User: The target is the baseplate wedge subunit from an unclassified Ishigurovirus, possibly just one domain of it.

Target sequence: MDKVNASYIAKEILTKSNQEITKTVNTIYECITDGMIRNRKTSTTFTTNYVNDFINEISKCPESIQDSVYTSIFGKFEQNGFDIDFKKSSEDPDKKSVYTVTIPVKIIVELSKNELTNSDLV

Starting nanobody, numbered sequentially: QVQLQESGGGLVQAGGSLRLSCVASGRTFSQNPMVWFRQAPGKERKFVAAIGTRFIRYAESVKGRFTISRDNAKNTVHLQMNSLKPEDTAVYYCHSYDFDTGKYYWGKGTQVTVSS

Computed backbone of the complex, before any changes:
Amino acid sequence: MDKVNASYIAKEILTKSNQEITKTVNTIYECITDGMIRNRKTSTTFTTNYVNDFINEISKCPESIQDSVYTSIFGKFEQNGFDIDFKKSSEDPDKKSVYTVTIPVKIIVELSKNELTNSDLV
Amino acid sequence: QVQLQESGGGLVQAGGSLRLSCVASGRTFSQNPMVWFRQAPGKERKFVAAIGTRFIRYAESVKGRFTISRDNAKNTVHLQMNSLKPEDTAVYYCHSYDFDTGKYYWGKGTQVTVSS
């Protein structure tokens, strides 16, 4: 079995790119969620323009990698328990899409019930 | 309405230091994450550092050299830039998202030039 030098180089490039994407996605996630906490917002919006300002180096990557960034942002919120929606803007000159991030009401209700702990029942 | 004003830019030799400030006017500065970006001539604007109440993040290219901090009493964010390199030459912008209005705000920028 030959070592495929081109394959090795491609893997190293993709691995490094994915690491930078993950760091950028985490930064955006922290900015949005920190702001939601401090501003007592159970829902907020942000656009692909906001995202793109954080990831300009990725804008030079192949389109499939750029699409992966937008999917990774959606997935980051979804896997952390948020409802997230994506809506294309009707303002065509901007060509921006809008994410809406919402804390599900179900979670809020459950946490309100669970404020009574075993220590509170003594 | 939020207005952001950067200051502290200038010309410095490589290895030198500069301290940038971003003063916010208007509402609720202390509740919003603040972010520094930079834009080199002919290049796209790039992330430098972000600060919230629960986190600090840096671009990999500036880790260990730059320090972001905030003074909520003065509605000011600082970027301490040490060990400056020619590739740090850029216009530096501060940026904030207003969670009440859903709008983004940018400062007018401050020029940093690092000579070799």

Advisor: All structures and binding effects here are computed predictions, not measurements.

User: The first trial mutates the binder's arginine 57 to leucine. This CDR2 arginine rests on target Thr27 and forms a salt bridge with Glu30. What happens?

Advisor: Predicted affinity decreases sharply, and no reliable pose emerges. Leucine cannot pair with the glutamate's charge, which may matter in this design.

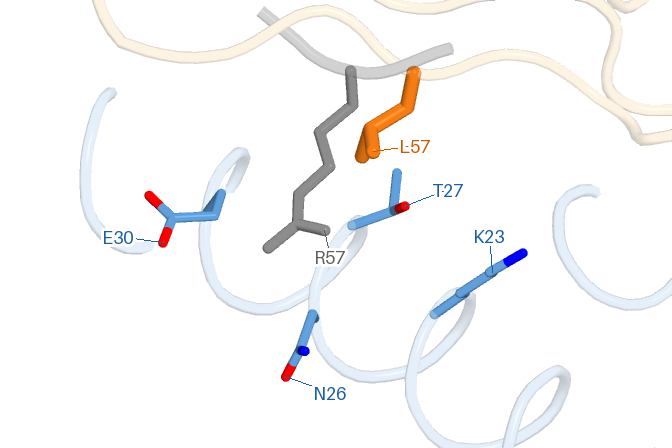
Arginine 57 to leucine near target Thr27 and Glu30, with the old side chain gray, the new one orange and target residues blue. Dashes in these pictures mark polar contacts in a single prediction; the text goes by what most predictions agree on, which may be fewer bonds.

User: Next come glycine 52 to valine, phenylalanine 55 to alanine, phenylalanine 99 to tryptophan and aspartate 100 to arginine. On the target, Gly52 grazes Asp34, Phe55 covers Glu30, Cys31 and Asp34, Phe99 contacts Ile32, Gly35, Asn39 and Thr44, and Asp100 pairs with Lys41.

Advisor: The set is predicted to be very harmful, leaving the binding mode uncertain. Arg100 might repel target Lys41, but any of the mutations could contribute.

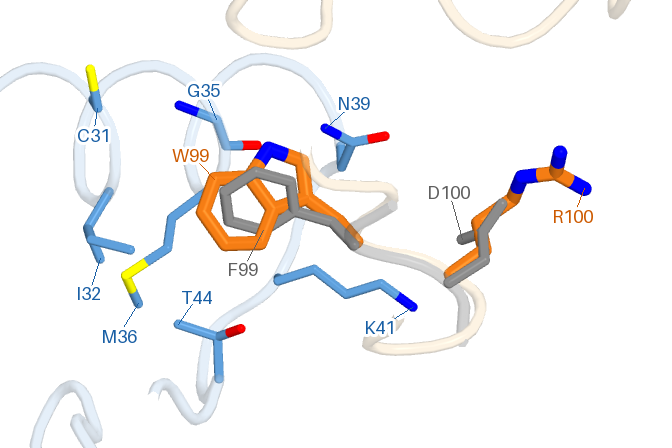
Phenylalanine 99 to tryptophan and aspartate 100 to arginine, overlaid on the earlier pose near target Gly35, Asn39 and Lys41.

User: What about phenylalanine 55 to alanine alone, where the ring lies over target Glu30, Cys31 and Asp34?

Advisor: That alone is predicted to diminish binding greatly, with no dependable pose. A methyl group probably cannot cover the helix surface as the ring does.

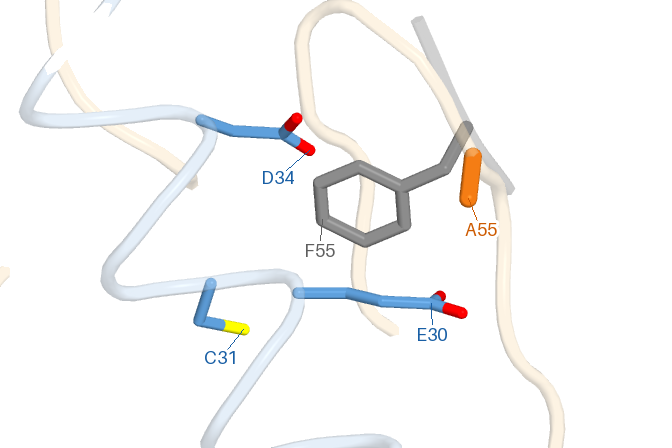
Phenylalanine 55 to alanine beside target Glu30, Cys31 and Asp34.

User: Now asparagine 32 to proline, phenylalanine 55 to glycine and tyrosine 97 to phenylalanine? Besides Phe55's helix contact, Asn32 hydrogen-bonds to target Asn39, and Tyr97 to the target's Thr45 backbone.

Advisor: Predicted affinity decreases steeply, and the complex cannot be placed with confidence. Losing the ring at 55 could suffice, so this says little about the other mutations.

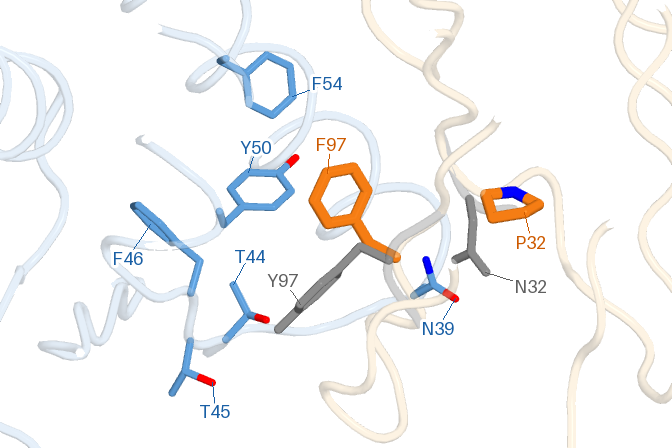
Tyrosine 97 to phenylalanine and asparagine 32 to proline, overlaid on the earlier pose near target Asn39, Thr45 and Tyr50.

User: Take phenylalanine 55 to leucine, arginine 57 to tyrosine, phenylalanine 99 to tyrosine and tyrosine 104 to histidine. The first three line the target helix spanning Thr27 to Asn39, while Tyr104 touches target Tyr50.

Advisor: These are predicted to be very harmful together. With no trustworthy pose and several contacts altered at once, the cause stays open.

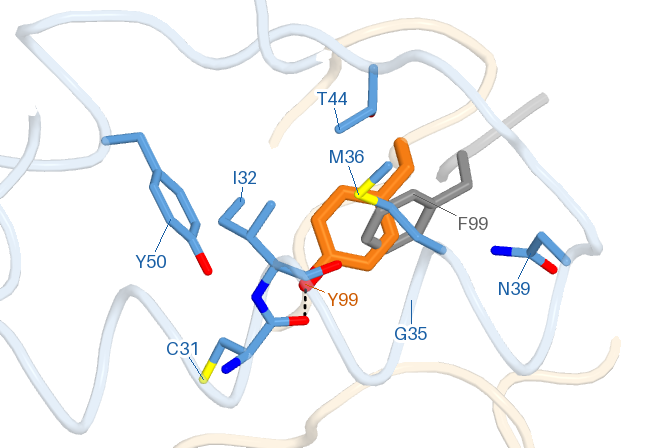
Phenylalanine 99 to tyrosine among target Ile32, Gly35, Asn39 and Thr44.

User: Another trial combines glutamine 31 to threonine, asparagine 32 to tyrosine, threonine 53 to tyrosine and arginine 57 to leucine. On the target, Gln31 and Asn32 bond to Asn39, Gln31 and Thr53 touch Arg38, Thr53 bonds to Asp34, and Arg57 pairs with Glu30.

Advisor: The combination is predicted to be harmless, with essentially no change, and the start remains the running best. Thr31 keeps its backbone bond to target Asn39, which Tyr32 only brushes. Tyr53 lies against target Ile37 and Arg38, and Leu57 against Thr27 and Glu30. The salt bridge is thus dispensable here, perhaps because the added packing compensates.

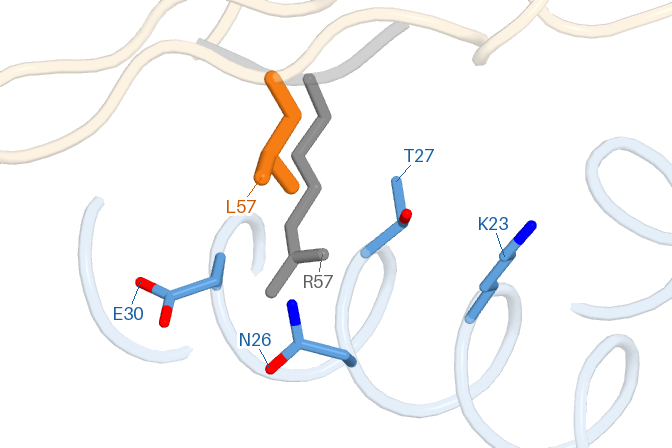
Arginine 57 to leucine beside target Thr27 and Glu30.

User: And threonine 53 to histidine? The threonine bonds to target Asp34 through both backbone and side chain, and leans on Arg38.

Advisor: Predicted affinity increases, making this the running best. His53 keeps the backbone bond and the contact with target Arg38 but drops the side-chain bond. A ring may fit the arginine better, though the contacts alone don't explain the gain.

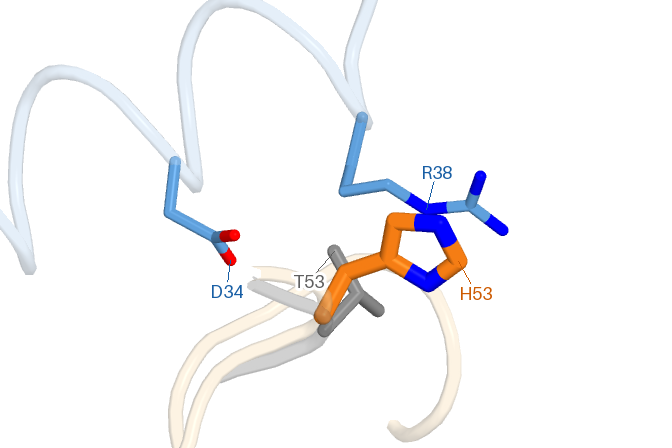
Threonine 53 to histidine beside target Asp34 and Arg38.

User: With His53 in place, what of serine 30 to arginine, arginine 54 to lysine and phenylalanine 55 to leucine? Ser30 skims target Arg38, Arg54 touches Ile37 and bonds through its backbone to Asp34, and Phe55 covers Cys31.

Advisor: They are predicted to diminish binding severely, and no credible pose results. Leucine may be a poor substitute for the flat ring, and Arg30 could repel target Arg38.

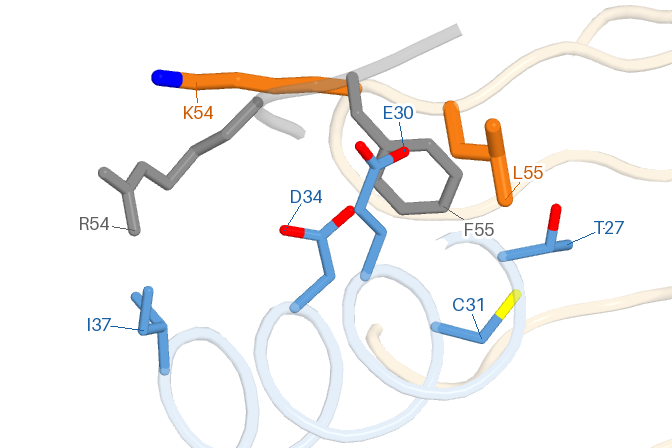
Phenylalanine 55 to leucine and arginine 54 to lysine near target Glu30, Cys31, Asp34 and Ile37.

User: Then serine 30 to threonine, phenylalanine 99 to tyrosine and tyrosine 104 to tryptophan? Ser30 lies at the edge of target Arg38, Phe99 against Ile32 and Gly35, and Tyr104 bonds to Thr47 while touching Tyr50.

Advisor: Conservative as they look, predicted affinity decreases dramatically and the pose is unresolved. One possibility is that a hydroxyl at 99 suits its partly nonpolar site poorly.

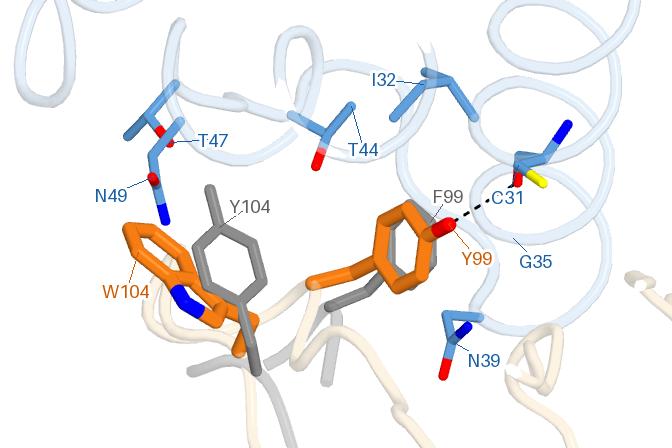
Phenylalanine 99 to tyrosine and tyrosine 104 to tryptophan near target Ile32, Gly35, Thr47 and Asn49.

User: Consider glutamine 31 to asparagine, arginine 54 to tyrosine and glycine 102 to glutamate. Gln31 contacts target Arg38 and Asn39, Arg54 contacts Asp34 and Ile37, and Gly102 has no lasting partner.

Advisor: This trio is predicted to boost binding and becomes the running best. Asn31 adds a hydrogen bond to target Arg38, and Tyr54 extends its packing to that arginine. Glu102, in CDR3, bonds to Thr44 and Thr45 on a target strand. Each could help, and their shares cannot be separated.

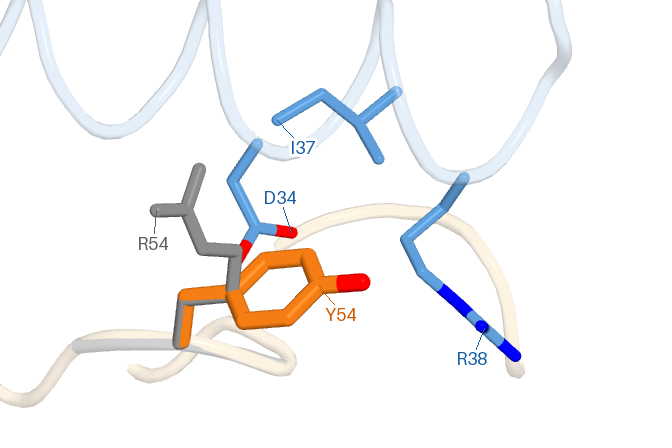
Arginine 54 to tyrosine beside target Asp34, Ile37 and Arg38.

User: From there, asparagine 31 to glycine, phenylalanine 55 to aspartate, phenylalanine 99 to leucine and aspartate 100 to glutamine? Their target partners include Arg38, Cys31, Ile32 and Lys41, respectively.

Advisor: Predicted affinity decreases heavily, without a convincing pose. Both rings and a salt bridge go, and Asp55 would probably clash in charge with target Glu30 and Asp34.

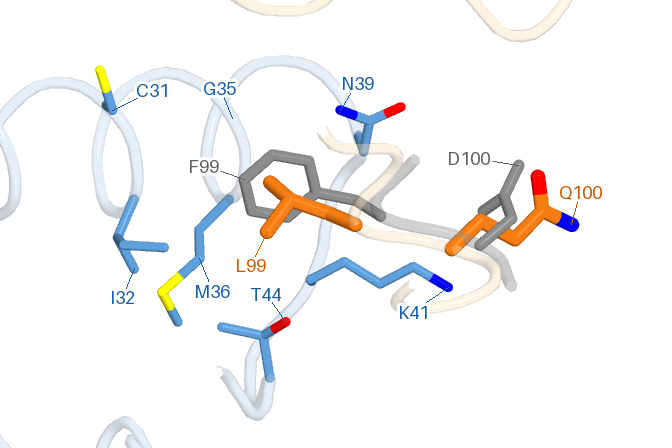
Phenylalanine 99 to leucine and aspartate 100 to glutamine, overlaid on the earlier pose near target Ile32, Gly35 and Lys41.

User: How about phenylalanine 29 to isoleucine, asparagine 32 to aspartate, histidine 53 to tyrosine and tyrosine 97 to phenylalanine? Phe29 has no steady partner. On the target, Asn32 bonds to Asn39, His53 contacts Asp34 and Arg38, and Tyr97 bonds to the Thr45 backbone and touches Tyr50.

Advisor: The group is predicted to be helpful, and all four carry into the running best. Ile29 stays out of contact, while Asp32 and Tyr53 keep their partners. Phe97 gives up the hydrogen bond and nestles against target Phe46 and Tyr50, plausibly a good aromatic match. Elsewhere, binder Arg27 gains a bond to target Asn39, and binder Glu60 loses its salt bridge with target Lys23. No single mutation can take the credit.

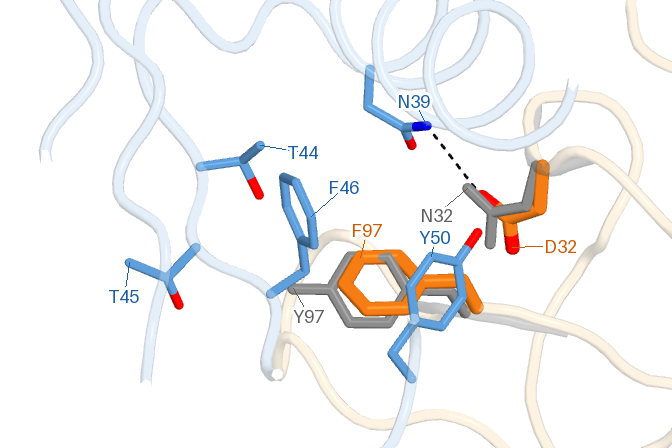
Tyrosine 97 to phenylalanine and asparagine 32 to aspartate near target Asn39, Phe46 and Tyr50.

User: Next are phenylalanine 97 to isoleucine, phenylalanine 99 to glycine and glutamate 102 to methionine. Phe97 meets target Phe46 and Tyr50, Phe99 sits among Ile32, Gly35, Met36, Asn39 and Thr44, and Glu102 bonds to Thr44 and Thr45.

Advisor: A large decrease in affinity is predicted. Ile97 loses target Phe46, Gly99 leaves its site nearly empty, and Met102 touches target Thr45 without bonding. CDR3 likely loses both packing and polar anchoring.

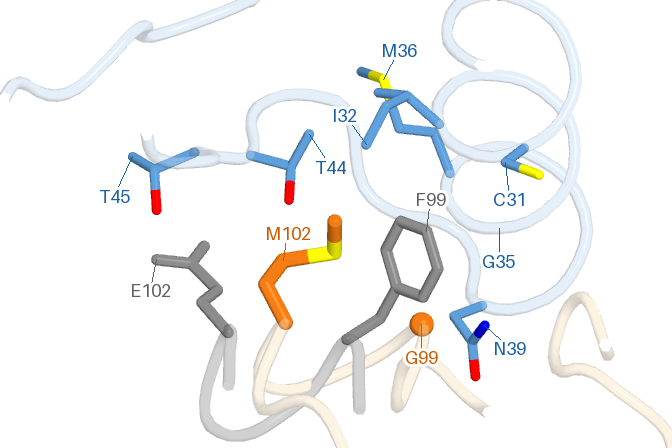
Phenylalanine 99 to glycine and glutamate 102 to methionine near target Ile32, Gly35, Thr44 and Thr45.

User: What follows from tyrosine 54 to lysine, histidine 95 to tyrosine, phenylalanine 99 to alanine and tyrosine 104 to isoleucine? On the target, Tyr54 covers Ile37 and Arg38, His95 meets Tyr50 and Phe54, Phe99 fills the site by Gly35, and Tyr104 contacts Asn49 and Tyr50.

Advisor: They are predicted to diminish binding greatly. Tyr95 gains a bond to target Asp53, but Lys54 only grazes Asp34, Ala99 retains just Gly35, and Ile104 just Tyr50. The lost aromatic packing probably outweighs the new bond.

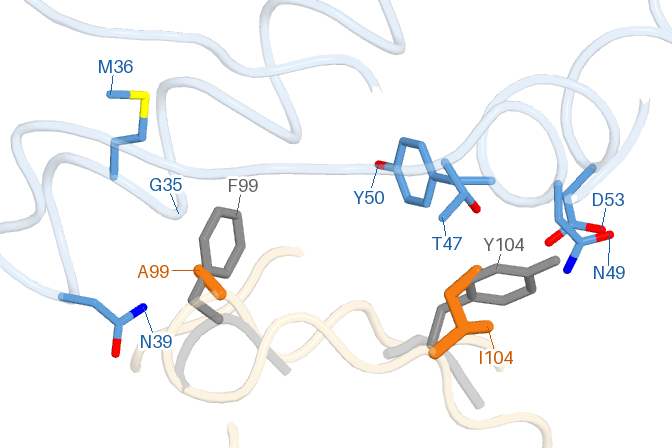
Phenylalanine 99 to alanine and tyrosine 104 to isoleucine near target Gly35, Asn49 and Tyr50.

User: And aspartate 32 to glutamine, valine 35 to tyrosine and alanine 50 to tryptophan? Asp32 bonds to target Asn39, Val35 touches Phe54, and Ala50 brushes Thr27 and Cys31.

Advisor: This is predicted to be very harmful, with no reliable pose. Large rings at 35 and 50 may simply not fit.

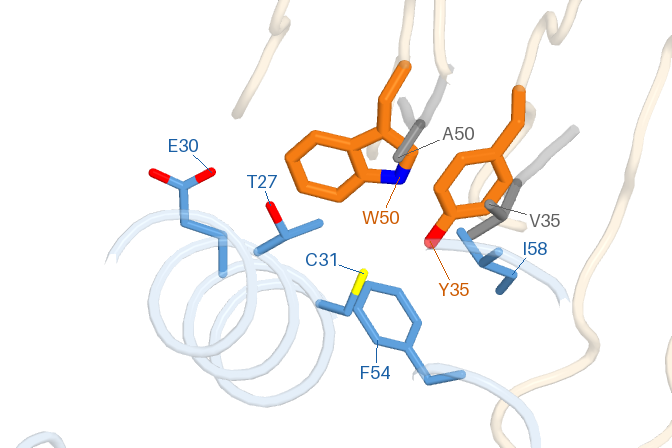
Alanine 50 to tryptophan and valine 35 to tyrosine near target Thr27, Cys31 and Phe54.

User: What does phenylalanine 99 to isoleucine do alone, amid target Ile32, Gly35, Met36, Asn39 and Thr44?

Advisor: Predicted affinity decreases. Ile99 keeps most partners, touches target Lys41 and makes a backbone bond to Thr44. However, it loses target Asn39, as do binder Arg27 and Asp32. The site seems to want the flat ring, beyond mere hydrophobicity.

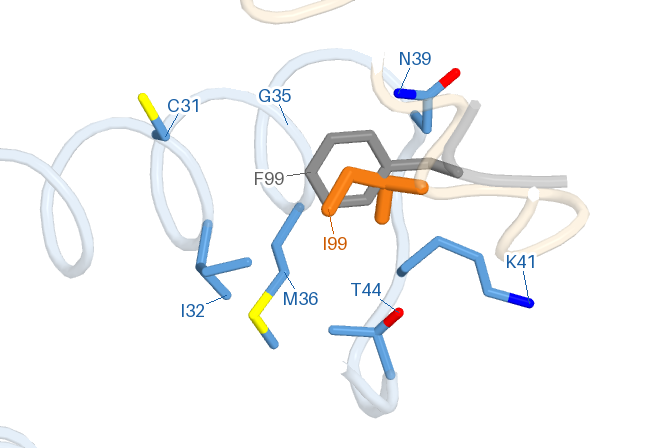
Phenylalanine 99 to isoleucine among target Ile32, Gly35, Met36, Lys41 and Thr44.

User: Now asparagine 31 to glutamate, tyrosine 53 to tryptophan and phenylalanine 99 to tyrosine? Asn31 and Tyr53 both contact target Arg38, and Phe99 reaches Ile32, Met36 and Thr44.

Advisor: The predicted effect is strongly harmful. Glu31 forms a salt bridge with target Arg38 and Trp53 adds Ile37, but Tyr99 bonds to the target's Cys31 backbone and loses Ile32, Met36 and Thr44. Its hydroxyl may pull the ring out of place, although that mutation isn't isolated.

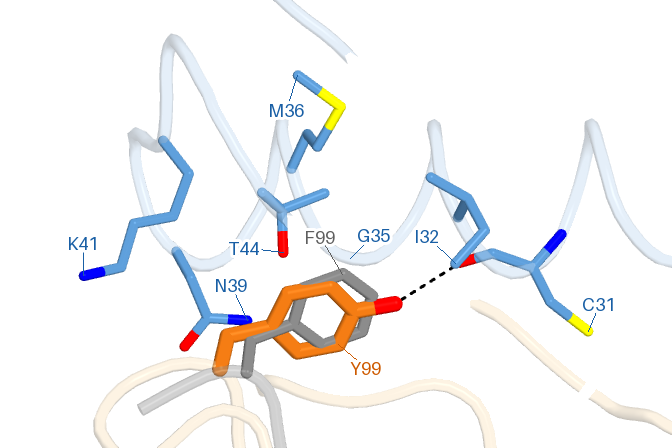
Phenylalanine 99 to tyrosine near target Cys31, Gly35, Asn39 and Lys41.

User: What about glutamate 102 to glutamine? The glutamate lies against target Thr44 and Thr45 and bonds to both.

Advisor: It is predicted to diminish binding. Gln102 still bonds to target Thr45 but loses Thr44, suggesting that a carboxylate accepts these hydrogen bonds better than an amide.

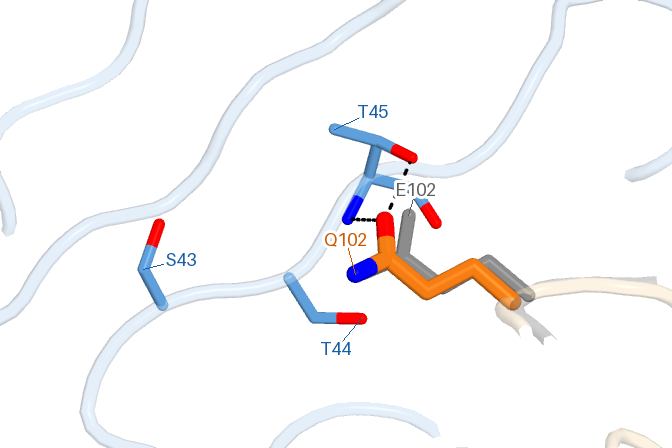
Glutamate 102 to glutamine beside target Ser43, Thr44 and Thr45.

User: Then there are asparagine 31 to aspartate, aspartate 32 to glutamate, tyrosine 53 to lysine and tyrosine 104 to phenylalanine. On the target, Asn31 and Tyr53 contact Arg38, Asp32 bonds to Asn39, and Tyr104 bonds to the Asn49 backbone and touches Tyr50.

Advisor: Predicted affinity decreases. Glu32 gains a salt bridge with target Arg38, but Asp31 barely reaches that residue and Lys53 no longer rests on it. Phe104 has no stable contact, hinting that the hydroxyl holds this ring in place.

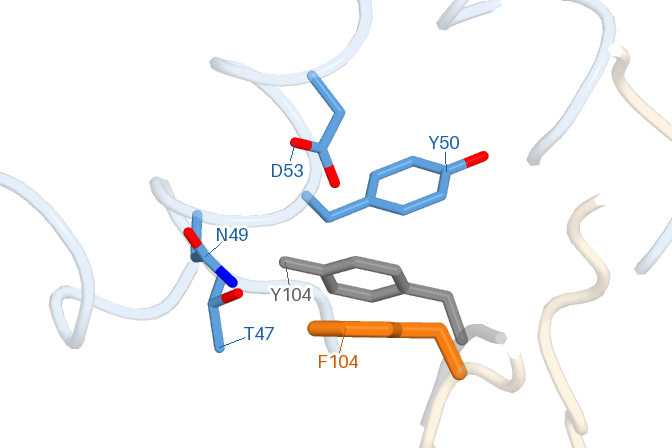
Tyrosine 104 to phenylalanine near target Thr47, Asn49 and Tyr50.

User: Which design is best overall?

Advisor: It is the one carrying Ile29, Asn31, Asp32, Tyr53, Tyr54, Phe97 and Glu102. Its predicted affinity is far higher than the start's, and its modelled interface is confident.

Final sequence: QVQLQESGGGLVQAGGSLRLSCVASGRTISNDPMVWFRQAPGKERKFVAAIGYYFIRYAESVKGRFTISRDNAKNTVHLQMNSLKPEDTAVYYCHSFDFDTEKYYWGKGTQVTVSS

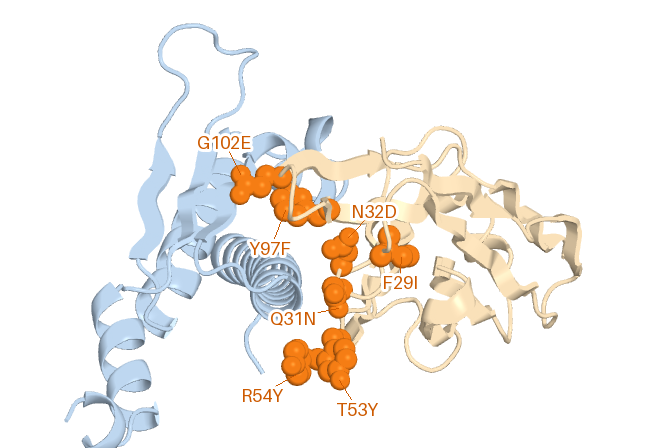
The final complex, with the target pale blue, the binder pale orange and side chains that differ from the start as orange spheres.

User: What does this target want from a binder?

Advisor: The predictions favor phenylalanine at 55, over target Glu30, Cys31 and Asp34, and at 99, beside target Ile32, Gly35 and Met36. They also favor glutamate at 102 for the target's strand threonines and a ring at 53 against target Arg38. Arg57 is worth keeping opposite target Glu30, though leucine is tolerated in one combination.

Support is less direct for Tyr54 on target Ile37 and Arg38, Asn31 and Asp32 at target Asn39, Asp100 opposite target Lys41, and Phe97 and Tyr104 around target Tyr50. Framework residues Phe37, Phe47 and Trp106 pack against the target's Asp53 and Phe54 region, but go untested.

The predictions argue against replacing either phenylalanine at 55 or 99, even conservatively, and against neutralizing 102. More tentatively, they disfavor bulky rings at 35 and 50, and trading aromatic packing for an extra polar contact.